Designing a small binder for MORN repeat-containing protein 2

The site on MORN repeat-containing protein 2 poses a problem of covering oily surface. Its strands display aromatic rings and leucines, while the neighboring loops mix hydrophobic side chains with polar groups and exposed backbone. A binder has to shield the nonpolar parts from water without leaving buried polar atoms short of partners.

The target sequence is: MNCVFQLFLLFSTEGECSRLASGVIMRSGTGKHTSENGIVYTGEWHEDKMHGTGTLQLPSGALYEGEFKDNMYHGTGTYTFPDGSTYKGHFHKNRLEGEGAFTNMQGLVWTGEFHGKAALGLKMQHNI

The starting design, a helical minibinder of 78 residues, is: DSELLAGLSPEERAERRRMLRQPISAYAAIILLIMTLSPPSESTRRIYARLLAMIRDPDADVEEMFRLIDRVQAELNA

The two are predicted to dock like this:
């Protein structure tokens, strides 16, 4: 079952849907949603939540590519900053968790262990 | 200047400052991502703003920038 909805310039959504026993129709499967603040999600859905693999384009020019659960960054993902630098690592409920790596625009890489809100220390990889 | 630069020639000091500023920029970018995902307190936001201002100043004290990074991370972990 496919859904298409567009409300002027405010937002749009299109993709696969499912119908609950209550009769409520929800996004489920692959789809795309453009919110009124300019956030664009393309990827998998489960009961109207971003869930599984997807891409979230932010109005700032930033981009997240990876796993989602319940509308949150979850599992492995890559965050691309507006300047093109990247962070690749693990996420849990929108928090950085476990090992990750930051790569700047010159290709220099720093790795660290993350516990939600801070790195315990960044170490530059020796890639001469 | 700071203890990190003590005893170095002018050329060596300039090179050491450039090298020390690279990890500072990496920390600042990662902290920005963390704060984007979890909005910080006003105090944390003000300390981060000072760090950014110092990053834009080529004469800023690199040791102080590391101290600000430590303070931001401590507040984020509180």

All structures and effects described here come from a structure prediction model, not from measurement, and may not reflect real binding.

At the start, the binder's first helix lies across the site, running from the target's Trp110 past Phe102 and Leu96 to Tyr73, while its third helix meets the target loop around Ala118. Each trial makes one replacement in the best design so far.

Trial 1. The bottom line on changing the binder's leucine 37 to glycine is much poorer predicted binding. Leu37, in the first helix, rests against the target's Tyr73, Phe91 and Asn94. With glycine there, the model finds no reliable way to place the binder. Glycine leaves nothing to cover the two rings and also tends to loosen a helix, and either effect could contribute. Leucine stays.

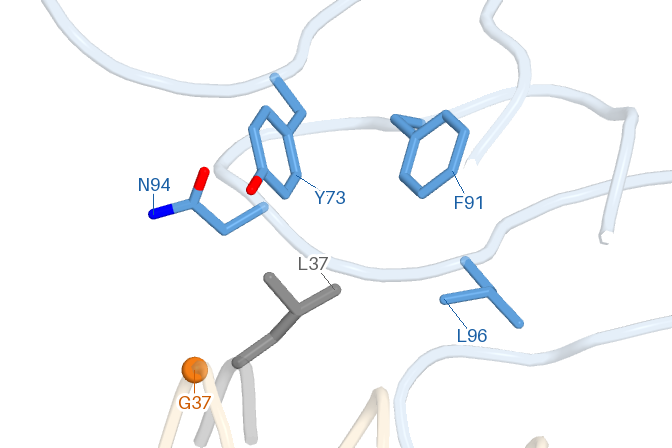
Leucine 37 to glycine beside the target's Tyr73, Phe91, Asn94 and Leu96, with the old side chain in gray, the new residue in orange and the target in blue. Throughout, dashed lines are the polar contacts of just the one model drawn; some don't hold up in repeat predictions, and the text doesn't count them.

Trial 2. Against the target, the leucine 37 to serine variant is predicted to perform far worse than the best design so far, still the starting one. Again no dependable complex emerges. Serine is less flexible than glycine, but its short, polar side chain is probably a poor substitute for leucine's hydrocarbon against the target's Tyr73 and Phe91.

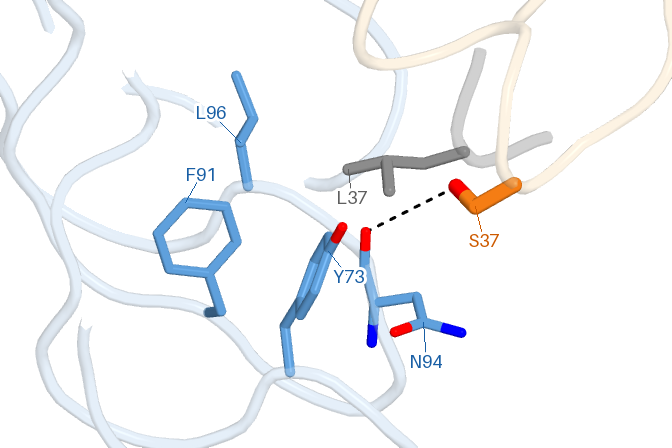
Leucine 37 to serine, with the target's Tyr73, Phe91, Asn94 and Leu96.

Trial 3. The binder bearing alanine 26 to phenylalanine is expected to stick far less well than the best design so far. Ala26, also in the first helix, sets its methyl group against the target's Phe102 and Trp110. Another ring might seem a natural partner for those two, yet the variant's placement becomes uncertain. The helix likely sits too close to the target here to admit one, and alanine remains.

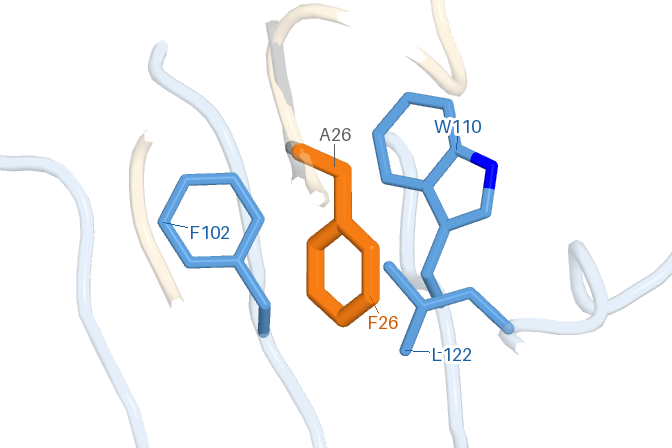
Alanine 26 to phenylalanine, laid onto the earlier pose, with the target's Phe102, Trp110 and Leu122.

Trial 4. With the binder's glutamine 73 changed to asparagine, predicted binding rises. Gln73, in the third helix, contacts the target's Ala118 and hydrogen bonds to the backbone of Ala119. Asparagine keeps both interactions and also nestles against Ala119 and Leu120. The first helix benefits too: the binder's Ile30 now reaches the target's Tyr87 and Ala119, and its Ile34 reaches Ala118. The same amide on a stalk one carbon shorter plausibly lets this loop settle closer to both helices. Asn73 is carried forward.

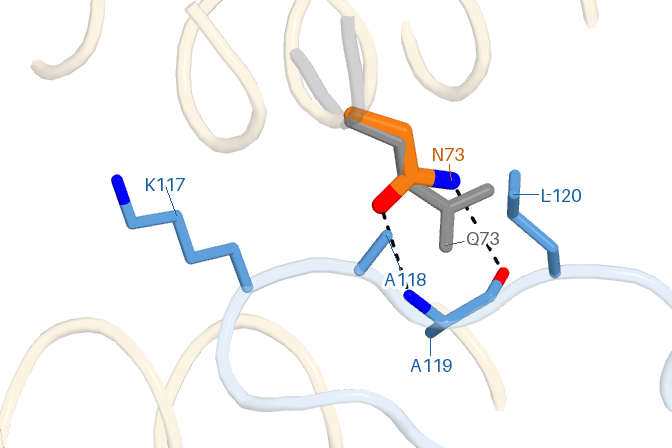
Glutamine 73 to asparagine, with the target's Lys117, Ala118, Ala119 and Leu120.

Trial 5. For leucine 37 to phenylalanine, the computed verdict on binding is strongly unfavorable. The ring meets the same target residues as leucine, namely Tyr73, Phe91 and Asn94, so the contacts alone do not explain the loss. Perhaps a large, flat side chain fits less comfortably than a branched one. Being hydrophobic is apparently not enough, and Leu37 is kept.

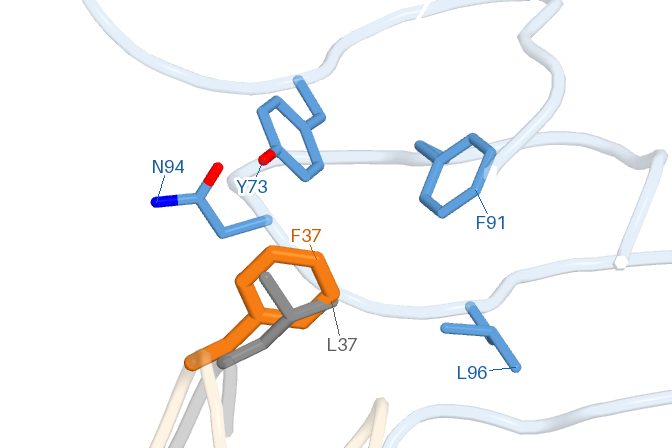
Leucine 37 to phenylalanine, with the target's Tyr73, Phe91, Asn94 and Leu96.

Trial 6. The isoleucine 34 to phenylalanine variant is predicted to lose a great deal of affinity. From the first helix, Ile34 leans on the target's Leu96, Lys117 and Ala118. Phenylalanine retains these neighbors and adds Gly116 and Ala119, so touching more residues does not guarantee a better design. The ring may crowd the loop, though the contacts do not establish this. Isoleucine stays.

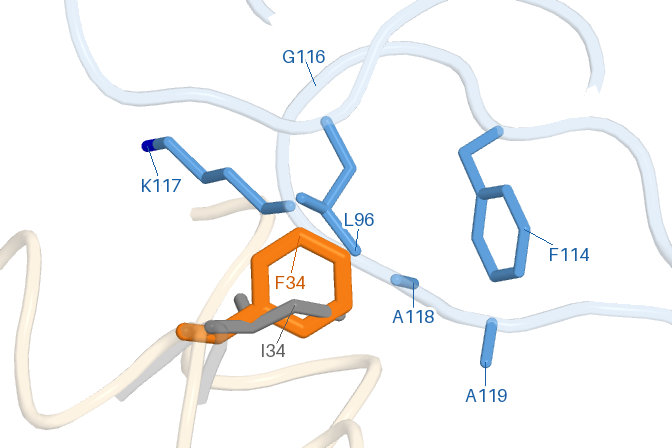
Isoleucine 34 to phenylalanine, with the target's Leu96, Phe114 and the loop from Gly116 to Ala119.

Trial 7. Changing the binder's asparagine 73 to glutamate comes down to much poorer predicted binding. The fit against the target's Ala118, Ala119 and Leu120 disappears, along with the backbone hydrogen bond. The binder adopts another pose, in which glutamate only grazes the target's Arg95, Leu96, His115 and Gly116. Glutamine is about as long and did make the bond, which points to chemistry more than length: a carboxylate is costly to bury and, unlike an amide, cannot donate a hydrogen bond. Asn73 remains.

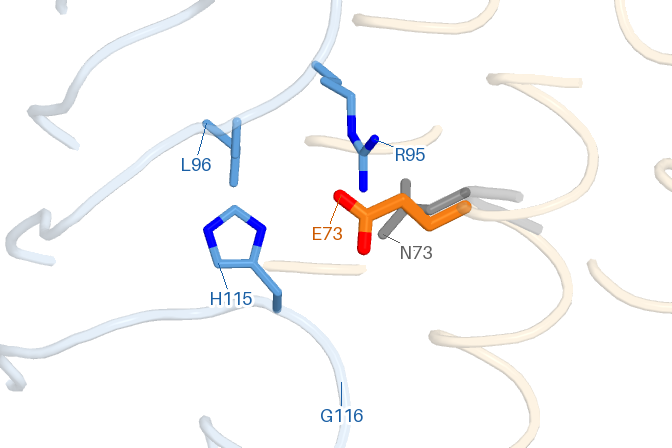
Asparagine 73 to glutamate, with the old binder laid onto the new pose near the target's Arg95, Leu96, His115 and Gly116.

Trial 8. In the model, the leucine 37 to aspartate variant performs far worse against the target than the best design so far. No trustworthy pose is found. Aspartate is branched like leucine, but it would have to give up its surrounding water to sit against the target's Tyr73 and Phe91. Taken with glycine, serine and phenylalanine, this suggests that the position needs both a nonpolar surface and a particular shape.

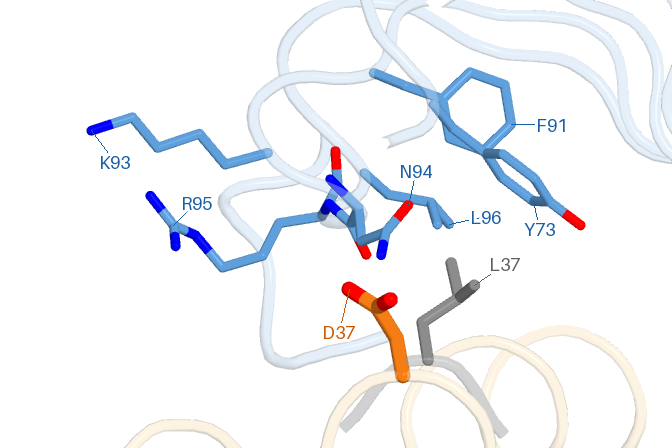
Leucine 37 to aspartate, laid onto the earlier pose, with target residues including Tyr73, Phe91, Asn94 and Leu96.

Trial 9. A binder carrying alanine 26 to lysine is predicted to hold the target far more weakly than the best design so far. The model cannot settle on a complex. Lysine can interact well with aromatic faces, but only if it has room, and the gap beside the target's Phe102 and Trp110 seems too narrow. Burying a charge could add to the cost.

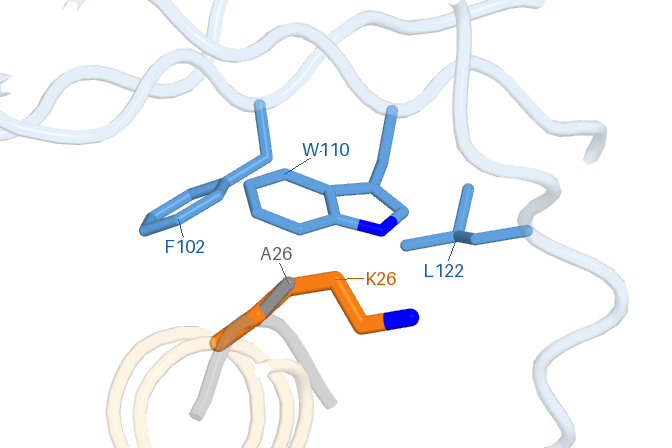
Alanine 26 to lysine, with the target's Phe102, Trp110 and Leu122.

Trial 10. With isoleucine 31 changed to phenylalanine, computed binding stays about level. Ile31 lies in the first helix at the edge of the interface, just brushing the target's Ala119. The ring gains a contact with Ala118, but the binder's Tyr27 and Ile30 both lose touch with Ala119, and Ile30 also leaves the target's Tyr87. The gain and losses may roughly cancel, and the replacement is not adopted.

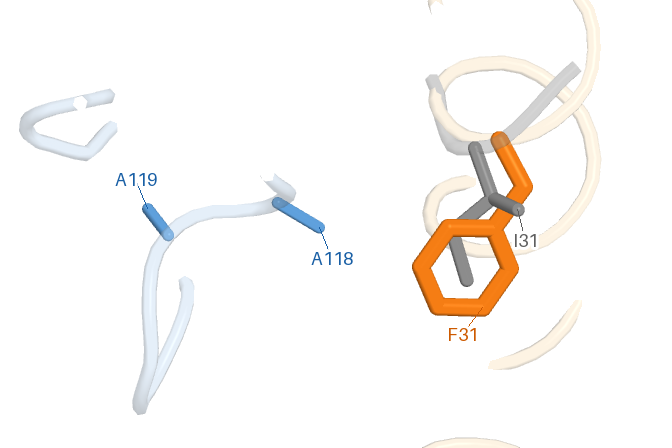
Isoleucine 31 to phenylalanine, with the target's Ala118 and Ala119.

Trial 11. When proline 23 to threonine is evaluated for binding, the prediction is favorable. Pro23, in the first helix, rests on the target's Trp110. Threonine preserves that contact and adds a hydrogen bond to the same residue. Tryptophan offers both a nonpolar face and a ring NH, so a small side chain with a hydroxyl suits it. The new bond is a likely source of the gain, though removing proline may also relax the helix. Thr23 joins Asn73 in the best design so far.

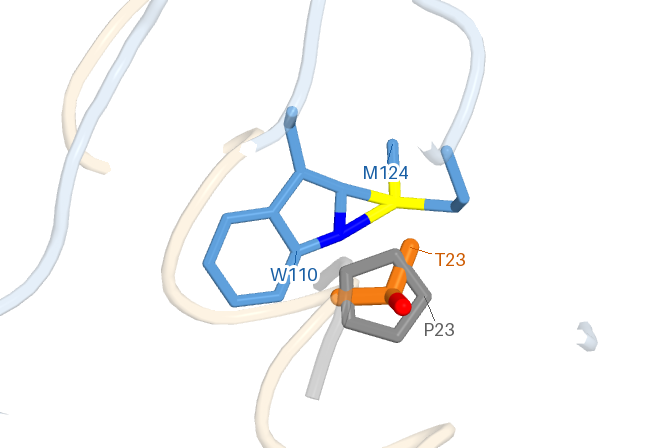
Proline 23 to threonine, with the target's Trp110 and Met124.

Trial 12. The leucine 33 to tyrosine variant is expected to lose affinity. The binder's Leu33 sits at the heart of the interface, among the target's Tyr79, Phe81, Tyr87 and Leu96. With tyrosine, the binder moves to a different patch, where the new side chain hydrogen bonds to the target's His33 and contacts that residue along with Ser35, Ile39, Tyr41, Met50 and Leu56. The original hollow probably cannot take a longer side chain with a polar tip, and the new contacts do not make up for leaving it. Leucine is retained.

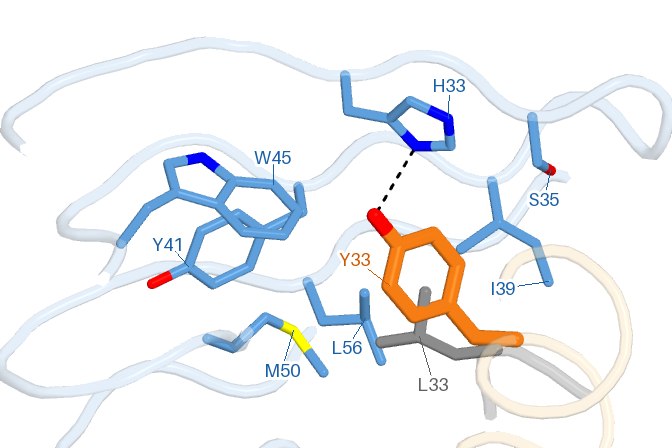
Leucine 33 to tyrosine, with the old binder laid onto the new pose and target residues including His33, Ile39, Tyr41, Met50 and Leu56.

Trial 13. The upshot of alanine 26 to leucine is far poorer modelled binding. The pose changes, and residue 26 trades the target's Phe102 and Trp110 for Tyr79, Phe81, Phe91 and Leu96, much of the area that the binder's Leu33 normally covers. Leucine is neither charged nor aromatic, so bulk is the simplest explanation that it shares with phenylalanine and lysine.

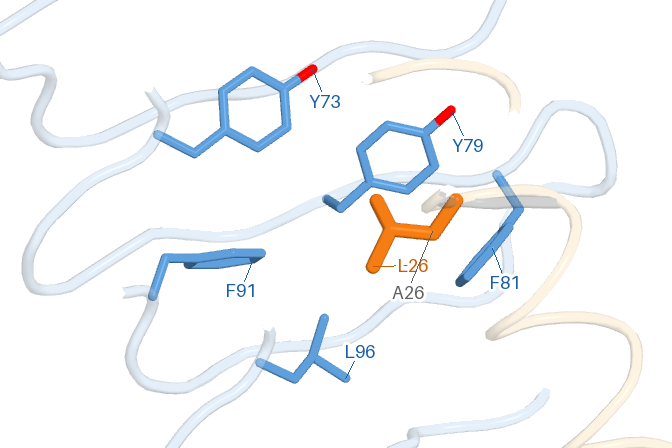
Alanine 26 to leucine, with the old binder laid onto the new pose beside the target's Tyr73, Tyr79, Phe81, Phe91 and Leu96.

Trial 14. Against the target, the threonine 23 to serine variant is predicted to perform on par with the best design so far. Serine, like threonine, touches the target's Trp110 and hydrogen bonds to it. Threonine's methyl group therefore seems dispensable, which fits the idea that the hydroxyl matters. With no clear gain, Thr23 stays.

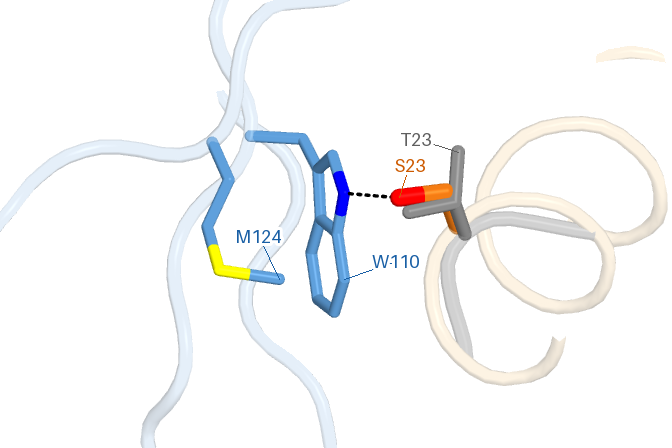
Threonine 23 to serine, with the target's Trp110 and Met124.

Trial 15. The binder bearing tyrosine 27 to threonine is expected to stick about as well as the best design so far. Tyr27, in the first helix, lies against the target's Leu122 and hydrogen bonds to its backbone. Threonine loses the bond and only skims that leucine. The contacts do not explain why this costs so little, although a hydrogen bond near water may be worth little more than the bonds to solvent it replaces. Tyrosine is kept.

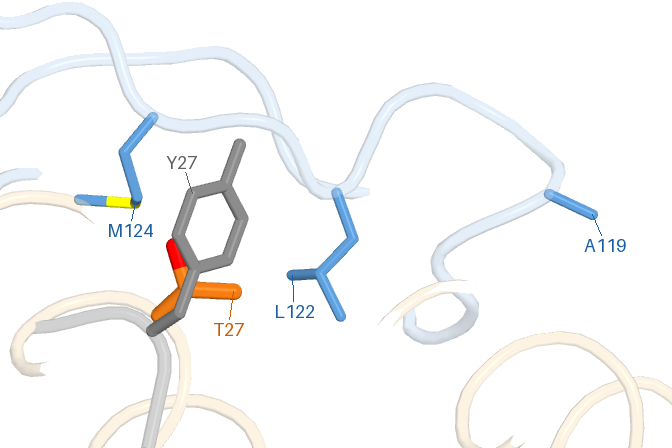
Tyrosine 27 to threonine, with the target's Ala119, Leu122 and Met124.

Trial 16. With threonine 36 changed to histidine, predicted binding holds roughly steady. Thr36, in the first helix, makes only glancing contact with the target's Tyr79. Histidine reaches the target's Leu58, Tyr73 and Tyr79 and forms a hydrogen bond with that Tyr73. Elsewhere, the binder's Tyr27 picks up the target's Leu120, and its Asn77 picks up Ala118. The cost of drawing polar groups out of water may offset these additions, and the replacement is not carried forward.

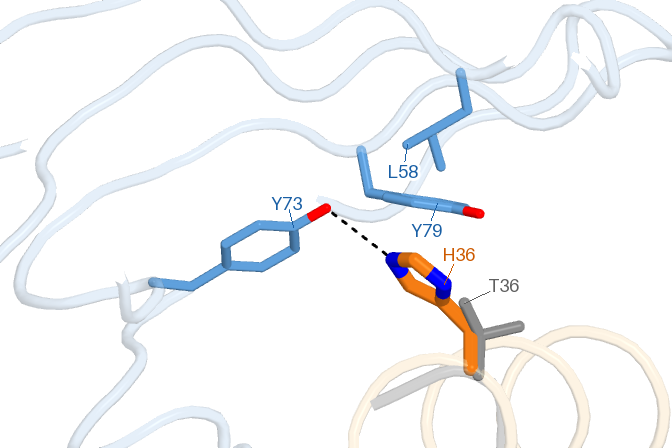
Threonine 36 to histidine, with the target's Leu58, Tyr73 and Tyr79.

Trial 17. For alanine 26 to arginine, the model's call on binding is strongly unfavorable. It gives no convincing placement for the binder. Arginine often stacks on tryptophan, but as with the other large residues tried here, there appears to be no space beside the target's Phe102 and Trp110. Ala26 remains.

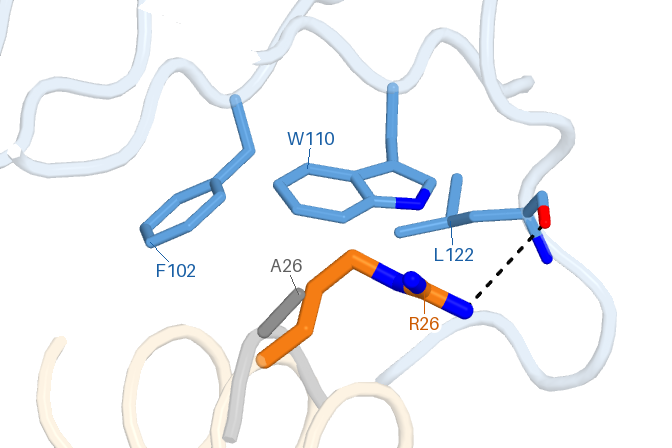
Alanine 26 to arginine, with the target's Phe102, Trp110 and Leu122.

Trial 18. The arginine 16 to threonine variant is predicted to keep about the affinity of the best design so far. Neither residue makes lasting contact with the target from this early part of the first helix, which probably explains the indifference. The binder's Asn77 gains a contact with the target's Ala118, without evident benefit. Arginine stays.

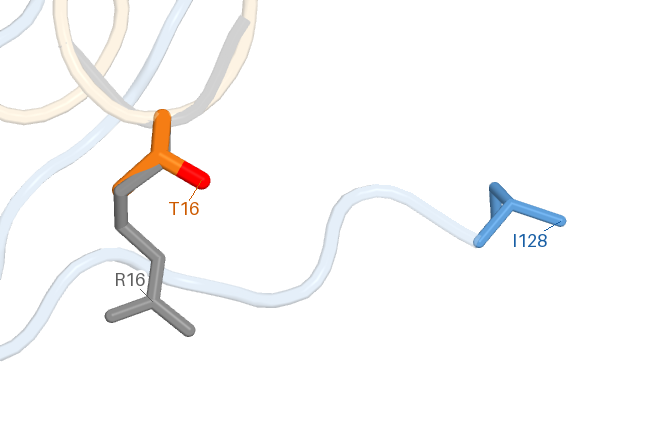
Arginine 16 to threonine, with the target's Ile128.

The best design overall carries two replacements, glutamine 73 to asparagine and proline 23 to threonine. Its predicted binding is far better than that of the starting design, and the model is confident about its interface.

Its sequence is: DSELLAGLSPEERAERRRMLRQTISAYAAIILLIMTLSPPSESTRRIYARLLAMIRDPDADVEEMFRLIDRVNAELNA

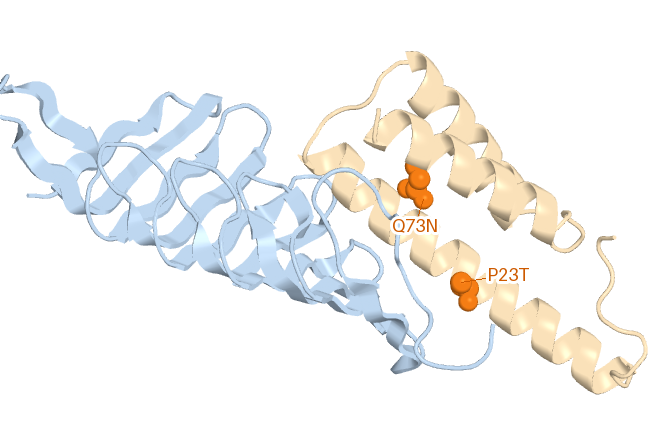
The whole final complex, with the target in pale blue, the binder in pale orange and the side chains that differ from the start as orange spheres.

For this target, the predictions favor a helix with closely fitted aliphatic side chains along the aromatic strands. They favor leucine at binder position 33, among the target's Tyr79, Phe81, Tyr87 and Leu96, and leucine at 37, against Tyr73 and Phe91. Isoleucine suits position 34, between the target's Leu96 and the Lys117 loop, while position 26 calls for something as small as alanine over Phe102 and Trp110. The binder's Ala29 and Ile30 complete this face, though neither was varied.

Around that core, the model prefers short, neutral hydrogen bonding groups: threonine or serine at binder position 23 for the target's Trp110, and asparagine at 73 for the backbone of Ala119. Binder positions 16, 27, 31 and 36 each tolerate the one alternative tried. The predictions argue against bulk at 26, aromatic rings at 33, 34 and 37, very small or polar residues at 37, and a negative charge at 73.